# Fitting a nanobody to a charged β-sheet

A protein surface that mixes charged and greasy side chains poses an awkward problem: a binder must cover the hydrocarbon without stranding charges away from water. The PepSY domain-containing protein from Lachnospiraceae offers such a site, with glutamates and arginines among valines, leucines and aromatic rings, largely on β-strands.

Target: MKRNKKRYLTGVLLLILATFIYIEAQPYEVVSSSVFSSSDLTETRLYVIMNTLLPAEEASFAKNVISDYQKINGPRGKASYELRLYRTEVHYKLHIEYTVIVCDADGQVL

Starting nanobody: QVQLVESGGGLVQPGRSLRLSCAASGYTFKFNRMAWYRQAPGKQRELVASIYVNGRSYYADSVKGRFTISRDNGKNTVYLQMNSLKPEDTAVYYCNVGMREYWGQGTQVTVSS

A model of the two together, with the target as the first chain:
């Protein structure tokens, strides 16, 4: 009786640990973007799945995301970025934001 | 739910000043961006000015030097000081929080002799 309950609880703990390791192994993902242009200012909203449950340096993370994004899309004069951060894909699908951070094109927090 | 309450619009003579206010409730300052837009009859809504929590701001060329955007982060309130008003500033002014996400109902500003 109690030995089978201990094996069940151990199995659940191992599954939780495996799920955690899988999430932490995934790179971040930009799942959507919206671009809003004014005369000389381009404002971009990015929806980002961080794929981490560990504490994060939001400013450093945002700077990396913006740098990577601009390699593909390039800067266009004055720019700002609103990053909507989600811990995991499940949080994104459930609309559970981790935080929102707004930066300029150099990744400086505004 | 985010709610935006605008005030300060009215009718003024050219060369005069108005101060618009917009109080946001339900919005946290970590979403950061507050802005004023305006829409004149027959024209598209345009960005007038925006401000971030650190105080950095942007102005449309047509209002630079005449309009000043400011914010009180403790009150989640954004202001637009409009000096040297011209008839071409006549429009409905809309408060915006986020990047075009939440909008107030608008306040009419009319500059006329």
């Amino acid at each position: 009786m109690k030995r089978n309950k201990k094996r069940y609880l151990t199995g659940v703990l191992l599954l939780i640990l495996a799920t955690f390791i899988y999430i932490e192994a995934q790179p971040y993902e930009v799942v959507s973007s919206s671009v809003f242009s004014s005369s000389d200012l381009t404002e971009t909203r990015l929806y980002v799945i961080m794929n981490t449950l560990l504490p994060a340096e939001e400013a450093s993370f945002a700077k990396n995301v913006i740098s990577d994004y601009q390699k593909i899309n390039g800067p266009r004069g004055k720019a700002s970025y609103e990053l909507r951060l989600y811990r995991t894909e499940v949080h994104y699908k459930l609309h559970i934001e981790y935080t929102v951070i707004v930066c300029d094109a150099d990744g400086q927090v505004l | 739910q985010v709610q935006l309450v605008e005030s300060g619009g009215g009718l003024v003579q050219p060369g005069r000043s108005l101060r618009l206010s917009c109080a946001a409730s339900g919005y946290t300052f970590k979403f950061n961006r507050m802005a004023w837009y305006r829409q004149a009859p027959g024209k598209q809504r345009e960005l007038v000015a925006s401000i971030y929590v650190n105080g950095r701001s942007y102005y449309a060329d047509s209002v630079k030097g005449r309009f000043t955007i400011s914010r009180d982060n403790g009150k989640n309130t954004v202001y637009l000081q409009m000096n040297s008003l011209k008839p071409e500033d006549t429009a409905v002014y809309y408060c915006n929080v986020g990047m075009r996400e939440y909008w107030g109902q608008g306040t009419q500003v009319t500059v006329s002799s």

Every structure and binding effect here was a computer prediction, not a measurement. Each variant was compared with the parent, the best design up to that point. Mutations are the binder's, numbered sequentially rather than by an antibody scheme.

## 1. N32->G and Y52->S

In CDR1, N32 touched target V102. In CDR2, Y52 lay against target V102 and L110 and hydrogen-bonded to S80. Relative to the parent, the pair made a far poorer predicted binder. No reliable pose emerged. Smaller side chains may have uncovered the hydrophobic patch, but neither mutation could be blamed individually.

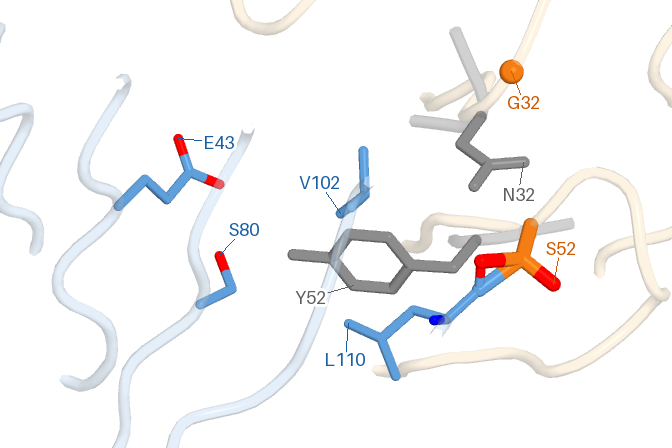
N32->G and Y52->S near target E43, S80, V102 and L110, with old side chains gray, new ones orange and target residues blue. The close-ups each come from a single predicted structure, whose polar contacts are dashed; the text follows the consensus of the predictions, so the two can differ.

## 2. Y58->F

CDR2's Y58 rested on target L41. The modelled interaction was essentially unaffected by removing its hydroxyl. Phenylalanine kept L41 and also reached target K78, suggesting that the ring sufficed. The parent stayed.

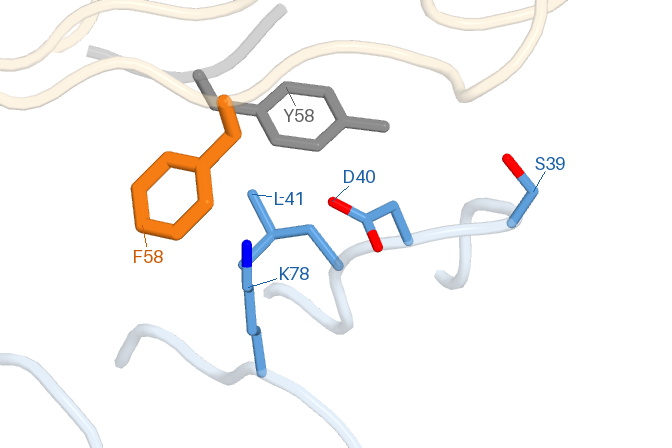
Y58->F near target S39, D40, L41 and K78.

## 3. R33->K and R100->K

CDR1's R33 formed a salt bridge with target E43, while CDR3's R100 touched target F36 and hydrogen-bonded to the S37 backbone. The two lysines were a probable impairment. The complex could not be placed confidently. Lysine keeps the charge but lacks arginine's flat, multi-donor tip, which might have mattered at either position.

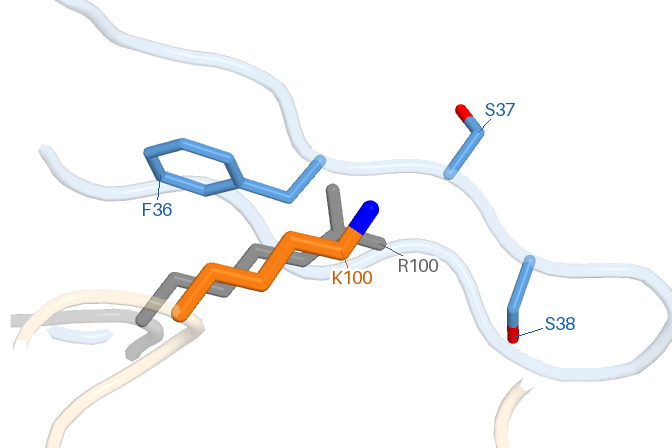
R100->K near target F36, S37 and S38.

## 4. R33->W

This variant changed only R33, the partner of target E43. Predicted affinity worsened sharply, with no dependable pose. A bulky, neutral indole cannot form a salt bridge and may also have crowded the site.

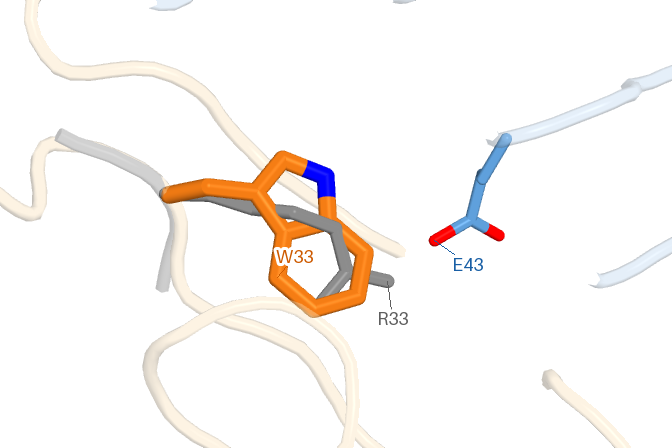
R33->W beside target E43.

## 5. R33->N

The same arginine facing target E43 became a small, polar asparagine. What followed was weaker computed binding, again without a trustworthy pose. Polarity alone seemed insufficient, as asparagine has neither arginine's reach nor its charge.

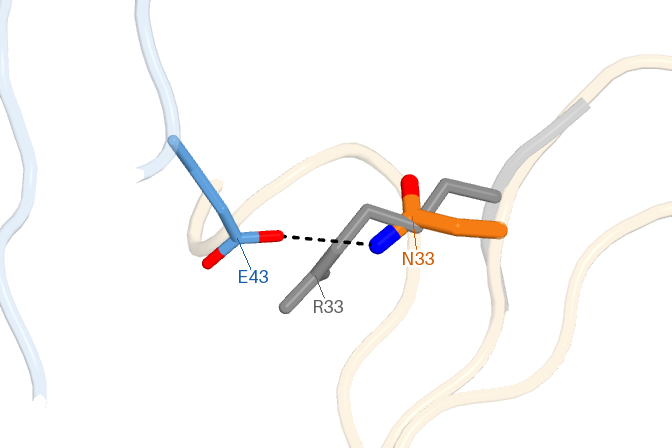
R33->N beside target E43.

## 6. Y52->H

Histidine replaced the tyrosine that contacted target S80, V102 and L110. This was likely a much poorer binder than the parent. Its placement was uncertain, but a smaller, more polar ring would plausibly cover valine and leucine less well.

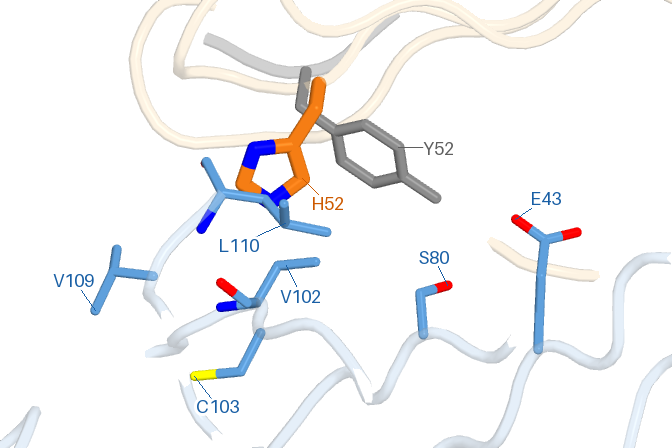
Y52->H, laid onto the parent's pose, near target S80, V102 and L110.

## 7. V53->L

CDR2's V53 only grazed target L110. Leucine made the nanobody a better predicted binder and was carried forward. It too scarcely reached L110, although neighboring Y52 now nestled against target S80. The effect may have been indirect, through loop shape.

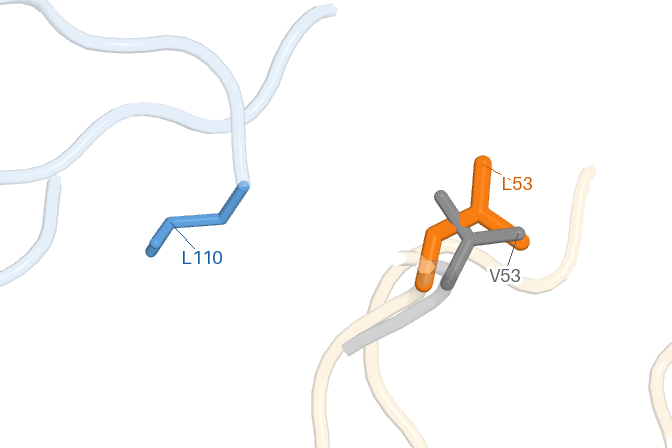
V53->L near target L110.

## 8. M99->I and R100->Q

CDR3's M99 touched target F36, E43, T44, Y81 and E82, with a backbone hydrogen bond to R45. R100 lay on target F36. The modelled interaction benefited, and both mutations joined the parent.

I99 gave up T44 and Y81 but added a backbone hydrogen bond to E82, while Q100 kept F36. Binder F29 and K30 also reached target Y98 and R84, respectively. Isoleucine favors extended backbones and may have helped pairing with the target's strands, though the mutations were tested together.

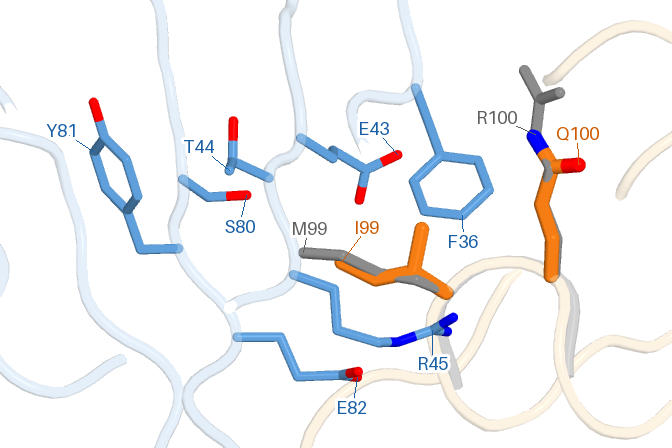
M99->I and R100->Q near target F36, E43, R45 and E82.

## 9. Y58->K

In this parent, Y58 touched target L41 and hydrogen-bonded to D40. Lysine was a probable major impairment. It kept L41 but formed no salt bridge with D40, and the contacts just gained by binder F29 and K30 disappeared. A flexible chain seemed a poor substitute for a ring.

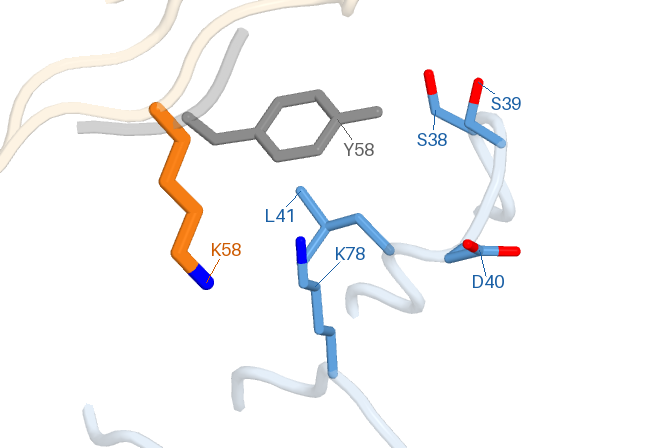
Y58->K near target D40, L41 and K78.

## 10. Y58->E and G98->F

Y58 contacted target D40 and L41, while CDR3's G98 barely brushed target R45 and E82. Predicted affinity fell steeply, and no convincing pose remained. Glutamate might have repelled D40, or phenylalanine might not have fitted; the pair left this unresolved.

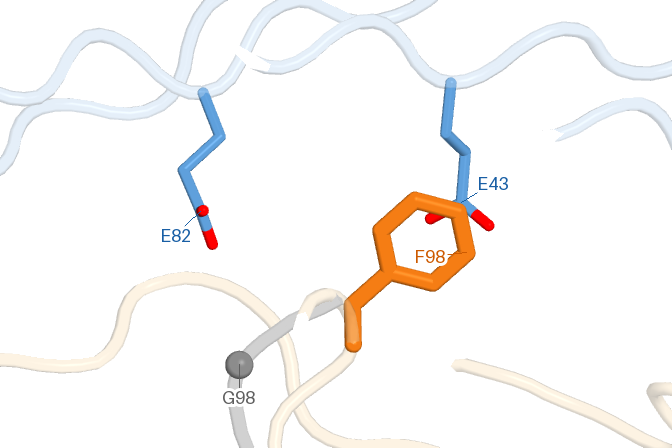
G98->F, laid onto the parent's pose, near target E43 and E82.

## 11. L53->N

L53 sat at the fringe of target L110. Changing it had no net effect on computed binding, so leucine stayed. Asparagine made equally little contact. Hydrophobicity therefore seemed an unlikely explanation for leucine's earlier advantage; both residues lack valine's β-branch, which might matter more.

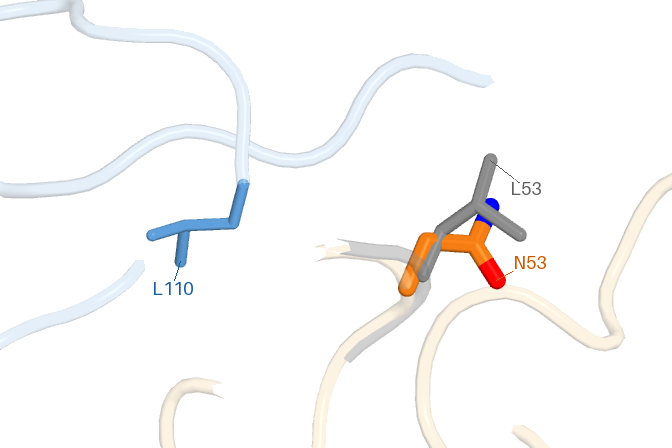
L53->N near target L110.

## 12. G98->L

G98, with no side chain, hardly met target R45 and E82. Leucine gave a likely better binder and entered the parent.

It settled against target V100, E82 and R84, probably exploiting the hydrocarbon stems of the charged pair. Binder I99 gained a backbone hydrogen bond to R84, and binder K30 moved away from that like charge. Binder F29 traded target Y98 for E97.

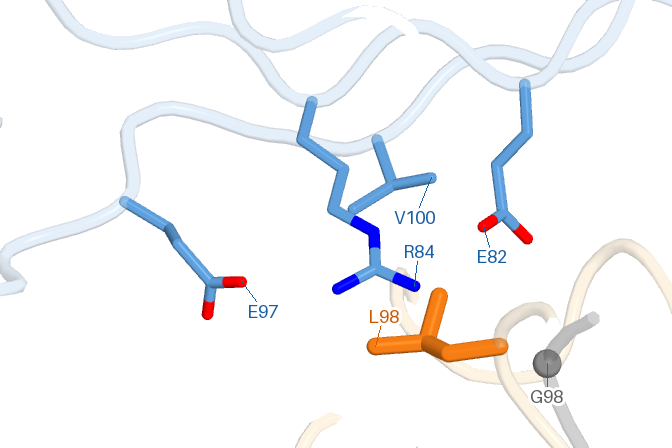
G98->L near target E82, R84, E97 and V100.

## 13. Y58->I

Y58 still rested on target L41. Relative to the parent, isoleucine made a poorer predicted binder. It retained L41, while binder Y52 lost its hydrogen bond to target S80. Given phenylalanine's result, the position appeared to need a flat ring rather than simply hydrocarbon.

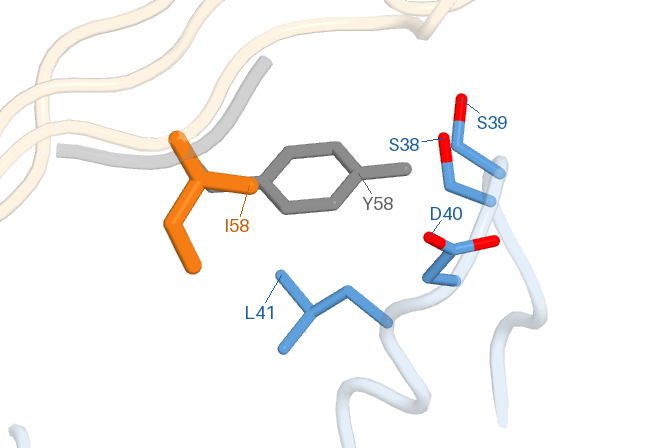
Y58->I near target S38, S39, D40 and L41.

## 14. Q100->L

Q100 lay against target F36. The modelled interaction suffered badly with leucine. The nanobody adopted a different pose, with L100 on target I72. Leucine might seem a natural partner for phenylalanine, and the contacts did not explain the move.

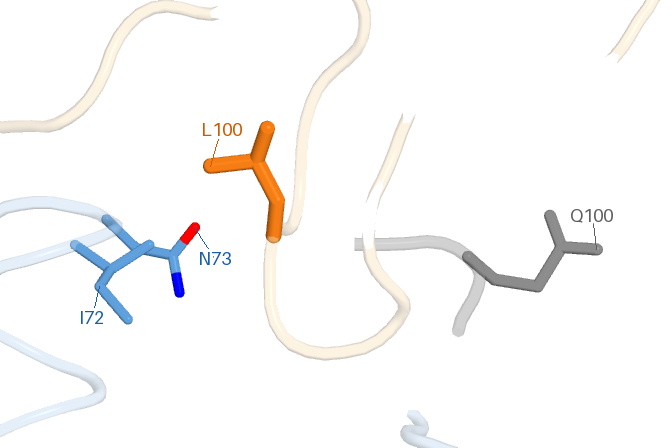
Q100->L near target I72 and N73, with the parent laid onto the variant's pose.

## 15. N32->P

N32 touched target V102. Proline was a probable wash and was not kept. It contacted target V100 and V102, and binder Y27 reached target E97 and V100. These gains may have been offset as binder K30 lost its salt bridge to E97 and binder L98 left V100.

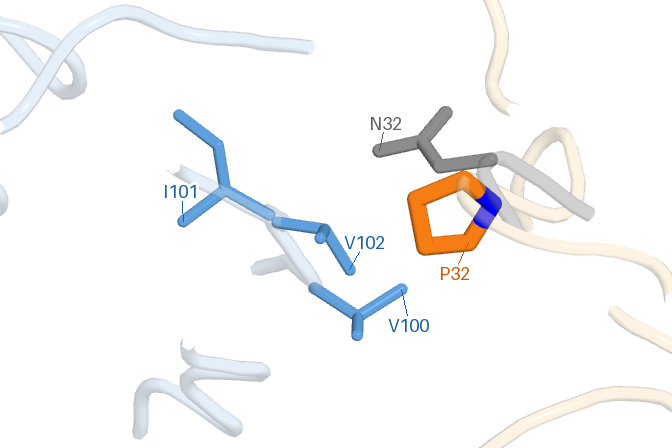
N32->P near target V100, I101 and V102.

## 16. F29->W

CDR1's F29 lay across target E97, T99 and V100. Predicted affinity was maintained with tryptophan, leaving the parent unchanged. The larger ring kept T99 and V100 but lost E97, so extra size apparently added nothing.

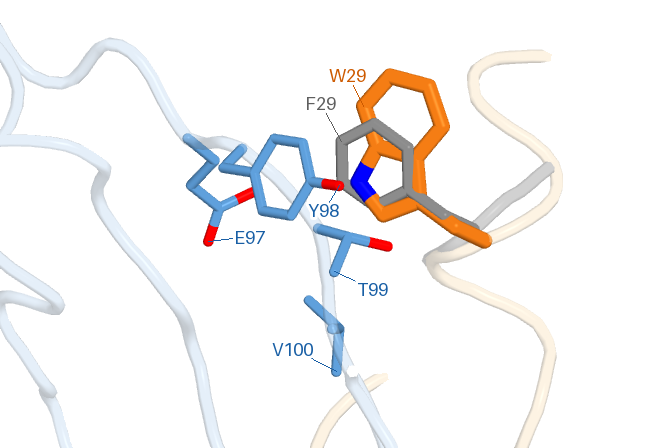
F29->W near target E97, Y98, T99 and V100.

## 17. Q100->R

This mutation restored the original arginine where Q100 met target F36. No net change in computed binding followed, and glutamine stayed. Arginine also lay on F36. This hinted that M99->I had driven the earlier paired gain, although the background now included L98.

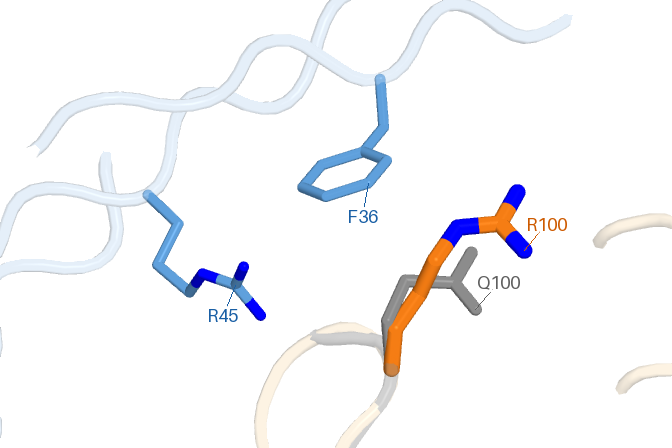
Q100->R near target F36 and R45.

## 18. R56->H

CDR2's R56 formed a salt bridge with target D104 and leaned on L110. The histidine variant was likely on par with the parent and was set aside. The bridge vanished, L110 was scarcely touched, and binder Y52 lost its hydrogen bond to target S80. These polar contacts perhaps gained little over contact with water.

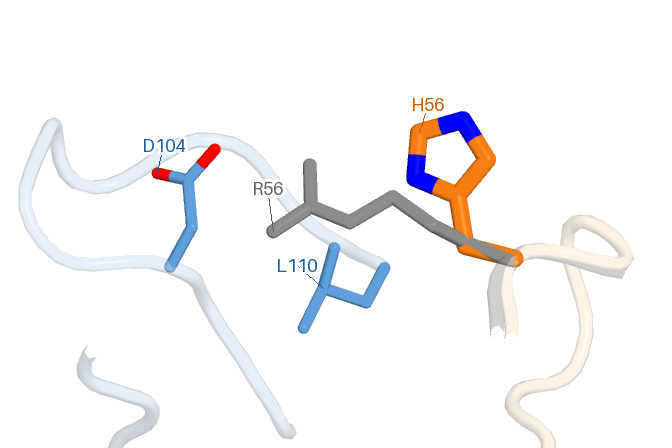
R56->H near target D104 and L110.

## 19. L98->I

L98 sat against target E82, R84 and V100. Its isomer made a far poorer predicted binder. Isoleucine only skimmed target R45, E82 and R84, and binder F29 lost target E97, T99 and V100. Branching nearer the backbone probably spoiled the fit, with consequences extending to CDR1.

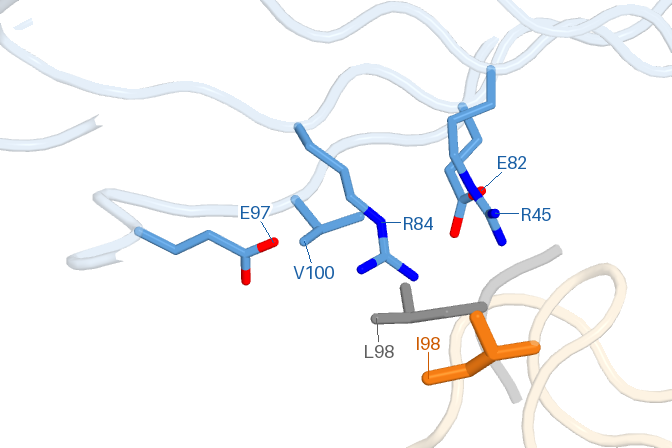
L98->I near target R45, E82, R84, E97 and V100.

## The resulting design

The best design combined V53->L, G98->L, M99->I and R100->Q. It was predicted to bind far better than the starting nanobody, with moderate confidence in the modelled interface.

Final nanobody: QVQLVESGGGLVQPGRSLRLSCAASGYTFKFNRMAWYRQAPGKQRELVASIYLNGRSYYADSVKGRFTISRDNGKNTVYLQMNSLKPEDTAVYYCNVLIQEYWGQGTQVTVSS

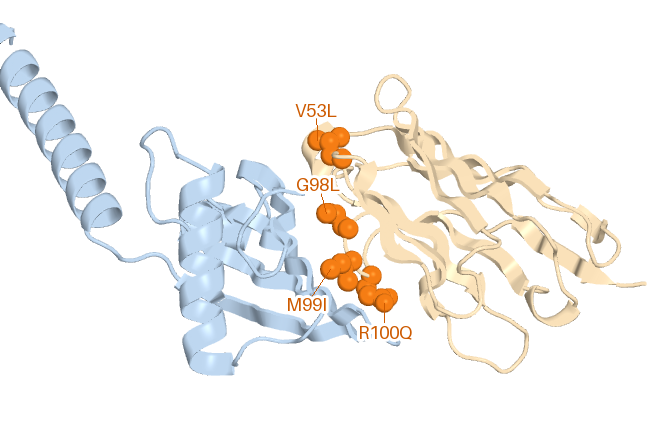
The final complex, with the target pale blue, the binder pale orange and side chains that differ from the start as orange spheres.

## What this target wants

In the binder's CDR3, the predictions favor leucine at 98, against target E82, R84 and V100, and isoleucine at 99, with its backbone hydrogen-bonded to target R45, E82 and R84. They favor long, polar glutamine or arginine at 100, over target F36.

Elsewhere, they favor arginine at binder position 33 for target E43, tyrosine at 52 over target V102 and L110, and an aromatic ring at 58 against target L41. Leucine or asparagine is preferred to valine at 53, while 29, 32 and 56 each tolerated the substitution tested alone.

The predictions argue against replacing R33, shrinking Y52, removing the ring at 58, or placing isoleucine at 98 or leucine at 100. On this surface, they favor side chains of a particular shape over added hydrophobicity alone.